The binder covers a largely helical surface near the N-terminus of its target, a thioesterase domain-containing protein from Gammaproteobacteria. Methionine, valine, proline and aromatic side chains form a nonpolar patch there, bordered by charged residues and a neighbouring strand.

Target sequence: MSNPIKMVAEMYPWVPFQKLLGIKIESYDDDYAEISIPFREELAGTPNVYHGGVIASLIDLTGALSAWSGHDDKKGMRASTVSLNVQYLSGAKGEGIVAKSRAVKRGKELVFCSIEVFSVTSNRLIAKGDIVYRIV

The starting design is an 81-residue minibinder: HKKFSSKSKKKKKIKELKKELKELKKLKKKFEKYFEEEEEENGDDDDDDDEDRENNYLYQLYEVIKYQIEIHEKELKELEQ

Computed backbone of the complex, before any changes:
């Protein structure tokens, strides 16, 4: 009775990099995922401001989970990110951020995801991006 | 004021590691059951080589579970000496 997609989500925070970021999966559903992280000084690029690489990583991770969330496991379980694009729009100083992703198109092998990142306290748009995620 | 001891921080860390280890062991059993059930449903057809299994994301996560358990047990042993 195991659900492989639920198993992916359950293990997600234990992956070494996700554990380092301190991710929390707020929710996921078919073609959707929402992941937050708290601010920590180890994640900073400049004092009190997230490194851009952290934001890009959150976009990648959240997009990937949204791709898994609607995936039919009978179509394969091998995956990798093919591309990642990020637009940095605003800073988030010393506060949590949340990424919200939706898989907007599923091709034969490629899943196209759109991601937006918001500050938790003011709901300001911090960044947006997309990924192409391959599951075969 | 009484100086907070490293013993108090050590006890908190031990409690945290034990909680996480319990969770990781539950996940390990769930993954092992999934792979056992998958083999029963698909039969024991080994057209796939070990490289195909190594690229399966669930199997990669299973390897992570085992790694995390190993690290947690090592750290607990060091702290509880």
């Amino acid at each position: 009775m195991s659900n492989p997609i639920k198993m992916v989500a359950e293990m997600y925070p234990w992956v070494p990099f996700q554990k380092l970021l301190g991710i929390k999966i707020e929710s996921y559903d078919d073609d959707y995922a929402e992941i937050s992280i708290p601010f920590r000084e180890e994640l900073a690029g400049t004092p009190n401001v997230y490194h851009g690489g952290v934001i890009a990583s959150l976009i990648d991770l959240t997009g990937a989970l949204s791709a898994w969330s609607g995936h039919d496991d009978k179509k394969g379980m091998r995956a990798s990110t093919v591309s990642l694009n990020v637009q940095y729009l605003s800073g988030a100083k010393g506060e949590g951020i949340v990424a919200k992703s939706r898989a907007v198109k599923r091709g034969k092998e490629l899943v196209f995801c759109s991601i937006e990142v918001f500050s938790v306290t003011s709901n300001r748009l911090i960044a947006k991006g997309d990924i192409v995620y391959r599951i075969v | 004021h009484k100086k907070f001891s490293s013993k108090s921080k050590k006890k908190k860390k031990i409690k945290e590691l034990k909680k996480e280890l319990k969770e990781l062991k539950k996940l390990k059993k769930k993954f092992e059951k999934y792979f056992e059930e998958e083999e029963e449903e698909n039969g024991d057809d080994d057209d796939d080589d070990d490289e195909d299994r190594e690229n399966n994301y669930l199997y990669q996560l299973y390897e992570v579970i085992k790694y995390q358990i190993e690290i947690h047990e090592k750290e607990l042993k060091e702290l509880e000496q």

All structures and binding outcomes here are predictions from computed models, not measurements. Each step edits the best design so far, called the template, and is compared with it. Edits are always to the binder.

## Step 1: V64S and I65V

V64 and I65, in binder helix 3, both rest against target M11. With V64S and I65V, predicted binding goes up, and this design becomes the template. V65 still meets M11, while S64 only grazes target W14, V15 and P16, and binder Q68 gains packing against W14. Smaller side chains may let the helix settle better, though neither edit can be credited alone.

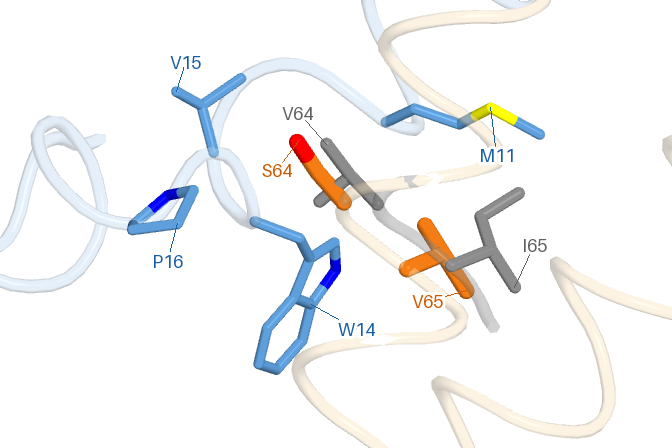
V64S and I65V beside target M11, W14, V15 and P16, with old side chains in gray, new ones in orange and target residues in blue. Here and below, any dashes link polar atoms that lie close in one sampled model; a bond that most other predictions lack is treated as absent in the text.

## Step 2: L24W and L61Y

L24 in helix 1 touches target W14, and L61 in helix 3 touches target V8 and M11. Bearing L24W and L61Y, the binder is predicted to bind less strongly, so the template stands. W24 additionally reaches target M11 and Y61 reaches target V15, but binder Q68 loses its hydrogen bond to the W14 backbone. The larger rings may displace their neighbours.

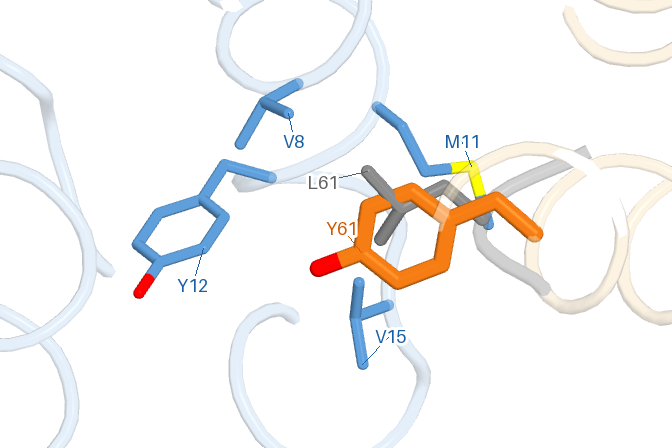
L61Y with target V8, M11, Y12 and V15.

## Step 3: L24E and K30R

In helix 1, L24 lies against target W14 and K30 forms a salt bridge with target E10. Following L24E and K30R, modelled affinity decreases sharply, and the edits are dropped. R30 keeps the salt bridge, and E24 still meets W14. The likelier cost is a carboxylate, which prefers water, taking the place of leucine against the indole ring.

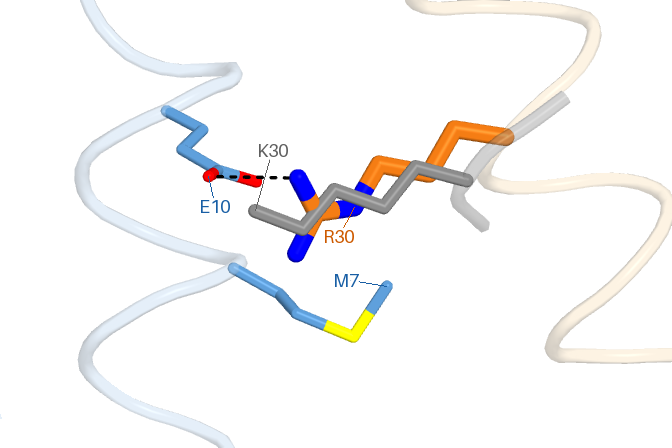
K30R with target M7 and E10.

## Step 4: E20D and F31Y

Also in helix 1, E20 touches target W14 and pairs with target K19, while F31 covers target M7 and M11. Together, E20D and F31Y are predicted to enhance affinity, and both enter the template. D20 keeps both partners, and Y31 retains the methionine contacts while adding a hydrogen bond to target E10. A polar bond gained without giving up the ring is a plausible cause, although D20 may contribute.

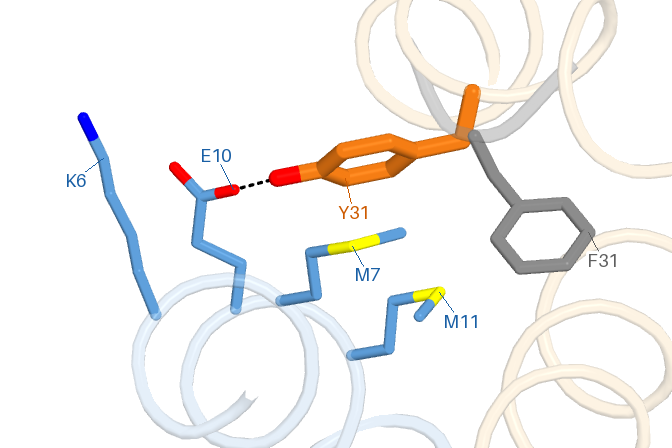
F31Y with target K6, M7, E10 and M11.

## Step 5: L58Q and V65K

In helix 3, L58 nestles among target P4, M7, V8 and M77, and V65 touches target M11 and W14. With L58Q and V65K in place, the modelled binder falls far below the template, which is kept. Q58 retains only M7 and M77, K65 retains only M11, and binder Q68 loses its hydrogen bond. Polar side chains probably suit this nonpolar patch poorly.

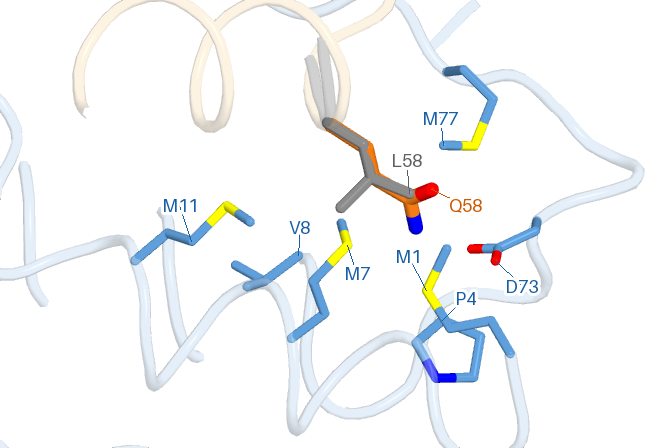
L58Q with target M1, P4, M7, V8, M11, D73 and M77.

## Step 6: N55S and N56T

N55 in helix 2 touches target R78, and N56 in the following loop touches target M77. After N55S and N56T, predicted affinity is about the same, and the template stays. Both new residues keep those partners, suggesting that neither contact depends on the asparagine amide.

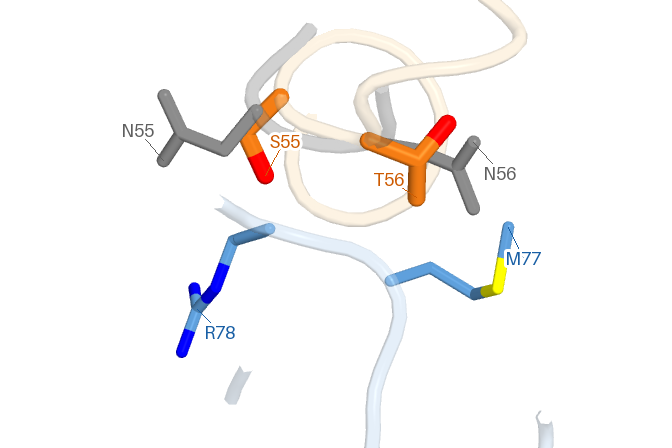
N56T and N55S with target M77 and R78.

## Step 7: K26R and N55S

K26 in helix 1 has no lasting contact with the target, whereas N55 meets target R78. With K26R and N55S, predicted binding stays roughly level, and neither edit is adopted. S55 still meets R78, and R26 forms a salt bridge with target E10. That bridge may add little because binder K30 and Y31 already engage E10.

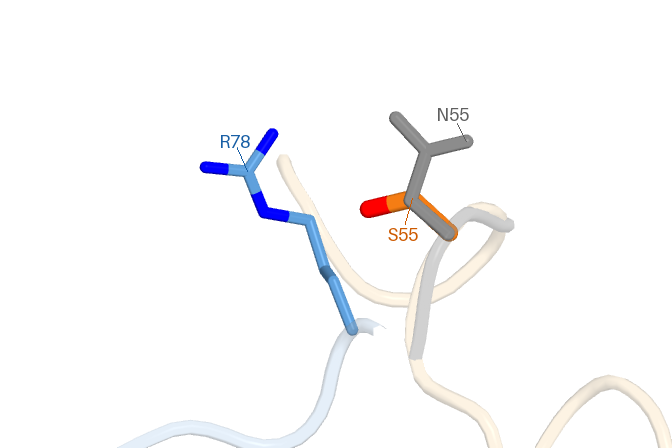
N55S with target R78.

## Step 8: N56T and Y57V

N56 touches target M77, while Y57 in helix 3 leans on target W68 and shares a backbone hydrogen bond with M77. Bearing N56T and Y57V, the binder is expected to bind about as strongly, leaving the template unchanged. These contacts all persist, and V57 adds target A79. A bond between backbones needs no particular side chain, which may explain why the ring is dispensable.

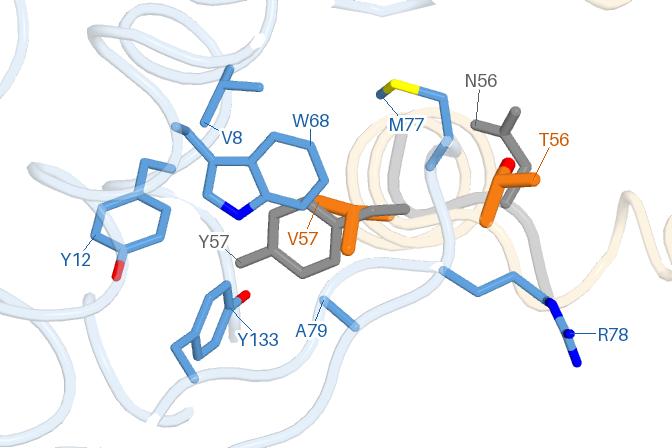
Y57V and N56T with target residues including W68, M77, R78 and A79.

## Step 9: N55S and Y57V

N55 and Y57 border the target strand, the first meeting target R78 and the second target W68 and the M77 backbone. Following N55S and Y57V, computed affinity is essentially maintained, as is the template. The contacts survive, and binder D52 gains a salt bridge with R78. Exposure to water may limit what this charge pair contributes.

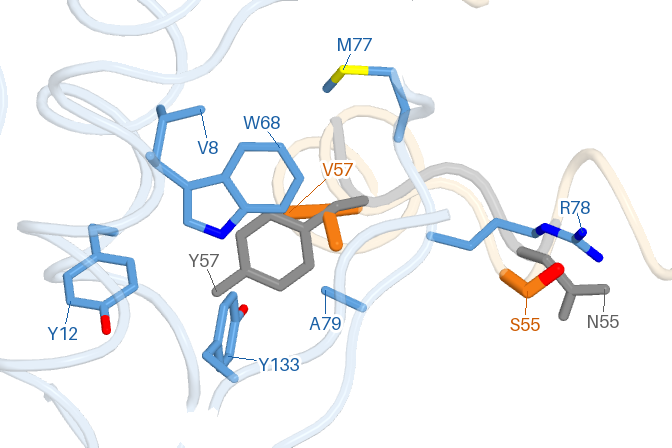
Y57V and N55S with target residues including W68, M77 and R78.

## Step 10: F4L and N55Q

Binder F4 lies in a loop without steady target contact, and N55 touches target R78. F4L and N55Q are predicted to roughly preserve affinity and are not carried forward. L4 likewise finds no partner and Q55 keeps R78, while binder N56 loses target M77. Position 55 thus seems to accept both longer and shorter polar residues.

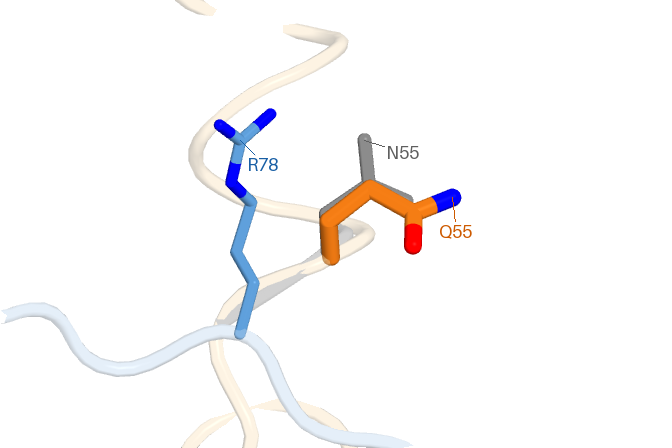
N55Q with target R78.

## Step 11: Y57F and S64A

In helix 3, Y57 meets target W68 and the M77 backbone, and S64 now touches target V15. With Y57F and S64A in place, the modelled binder appears to match the template, which remains. F57 keeps its contacts and adds target V8 and Y12, A64 stays on V15, and binder Y31 loses target M11. Neither of the removed hydroxyls seems essential.

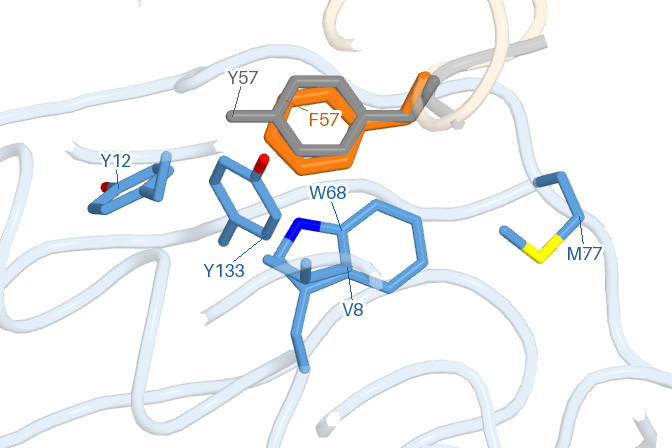
Y57F with target V8, Y12, W68, M77 and Y133.

## Step 12: L61W and Y62I

L61 sits against target V8, M11 and Y12, while its helix 3 neighbour Y62 only brushes M11. After L61W and Y62I, predicted affinity is much worse, and the edits are discarded. I62 remains marginal, but W61 trades Y12 for target W68 and M77. Binder L58 loses target V8, and binder D20 loses its bridge to target K19. As in step 2, a large ring at position 61 may disturb the wider fit.

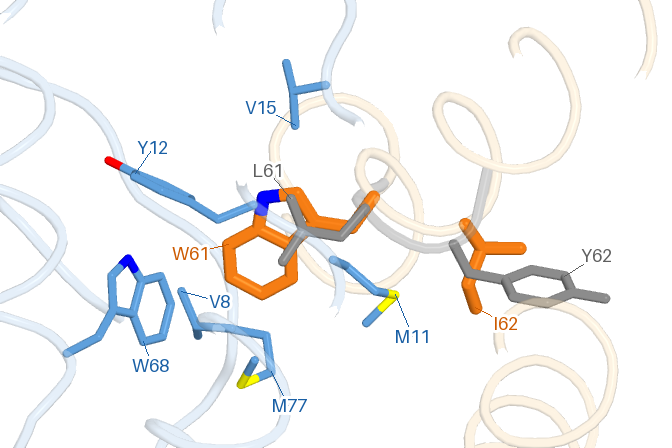
L61W and Y62I with target V8, M11, Y12, V15, W68 and M77.

## Step 13: E23D and Q68Y

E23 in helix 1 and Q68 in helix 3 both touch target W14, and Q68 also hydrogen-bonds to its backbone. With E23D and Q68Y, predicted binding goes down steeply, so the template holds. D23 has no steady contact, and Y68 lies across target W14, P16 and K19 without the hydrogen bond. Either loss around W14 could account for the decline.

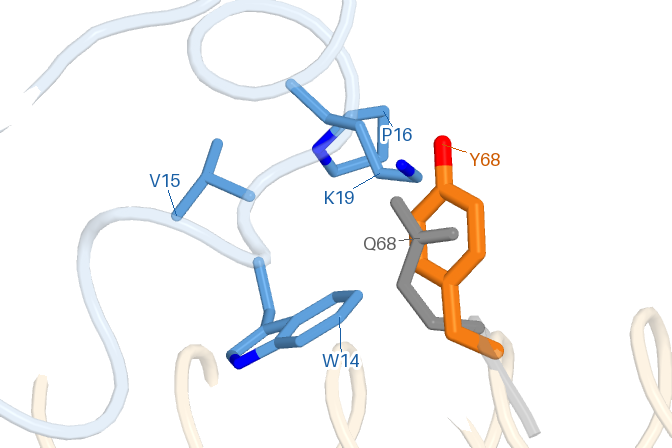
Q68Y with target W14, V15, P16 and K19.

## Step 14: Y67M and Q68S

In helix 3, Y67 rests on target P16, and Q68 both touches and hydrogen-bonds to target W14. Bearing Y67M and Q68S, the binder is predicted to bind with little change in strength, and the template is retained. M67 keeps P16, which binder I71 now also reaches, while S68 gives up the packing but preserves the bond to the W14 backbone. Read beside step 13, this suggests that the bond matters more than bulk at position 68.

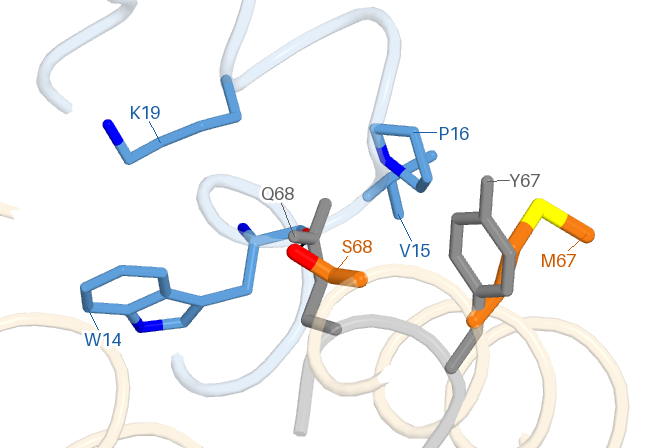
Q68S and Y67M with target W14, V15, P16 and K19.

## Step 15: L24F and Y31Q

In helix 1, L24 touches target W14, and Y31 covers target M7, E10 and M11, hydrogen-bonding to E10. Following L24F and Y31Q, modelled affinity decreases greatly, and both edits are set aside. F24 adds target K19, while Q31 keeps the methionines but loses E10 entirely. Removing the tyrosine may be the cost, though a ring at position 24 also accompanies the decline in step 2.

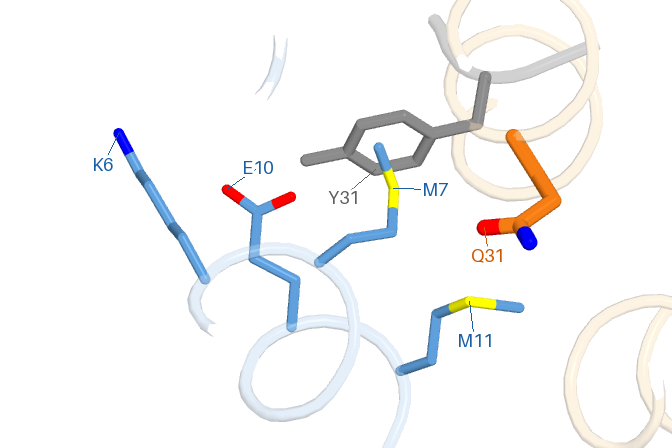
Y31Q with target K6, M7, E10 and M11.

## Step 16: L58F and V65N

Along helix 3, L58 contacts target P4, M7, V8 and M77, and V65 contacts target M11 and W14. L58F and V65N are predicted to reduce affinity, so the template is unchanged. F58 keeps the leucine's partners, but N65 loses W14. Binder Y31 also loses its hydrogen bond to target E10, and binder D20 its bridge to target K19. A polar residue at position 65 may be unfavourable, as in step 5, or the bulkier F58 may shift helix 1.

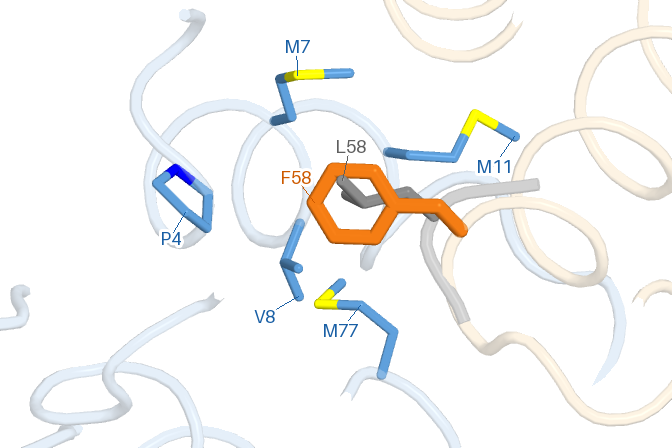
L58F with target P4, M7, V8, M11 and M77.

## Step 17: Y57F and S64W

Y57 meets target W68 and the M77 backbone, and S64 touches target V15. With Y57F and S64W in place, the binder is predicted to roughly equal the template and does not replace it. F57 again adds target V8 and Y12, and W64 spans target V15 and P16. Only position 64 differs from step 11, so it seems to have room for a large ring, and reduced size there is a doubtful explanation for step 1.

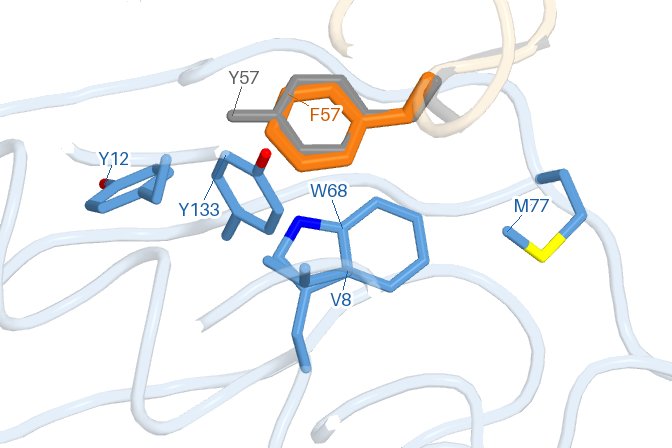
Y57F with target V8, Y12, W68, M77 and Y133.

## What the predictions favour

The best design overall is the template from step 4, which carries E20D, F31Y, V64S and I65V. It is predicted to bind better than the starting design, and its interface is modelled with confidence.

Final sequence: HKKFSSKSKKKKKIKELKKDLKELKKLKKKYEKYFEEEEEENGDDDDDDDEDRENNYLYQLYESVKYQIEIHEKELKELEQ

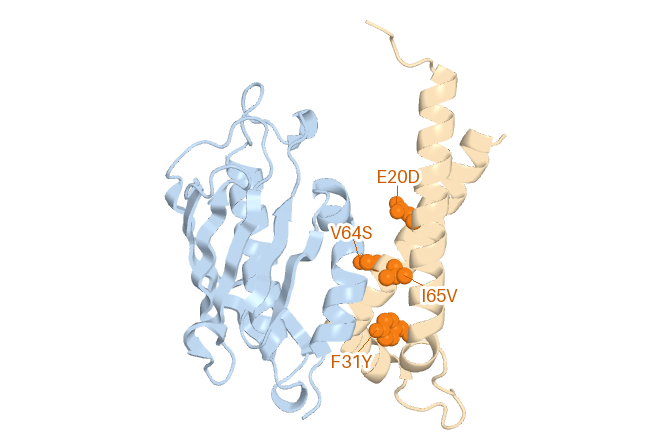
The final complex, with the target in pale blue, the binder in pale orange and side chains that differ from the start as orange spheres.

Because the edits come in pairs, preferences at single positions remain inferences. The predictions favour moderately sized aliphatic side chains at the centre of the interface: binder L58, L61 and V65 over the patch around target M7, V8 and M11, and binder L24 against target W14. Around them, they favour a tyrosine at binder position 31 that covers the methionines and bonds to target E10, and a glutamine or serine at position 68 that bonds to the W14 backbone. The best design also keeps an acid at position 20 opposite target K19, a base at position 30 opposite E10, and E23 against W14.

Binder positions 55, 56, 57, 64 and 67 tolerate the replacements tried, with position 57 always keeping its backbone bond to target M77. The changes to avoid are those that accompany weaker predicted binding: aromatic rings at binder positions 24, 58, 61 or 68, polar or charged residues at 24, 58 or 65, glutamine at 31, and possibly aspartate at 23. Extra salt bridges at the rim bring no clear predicted gain.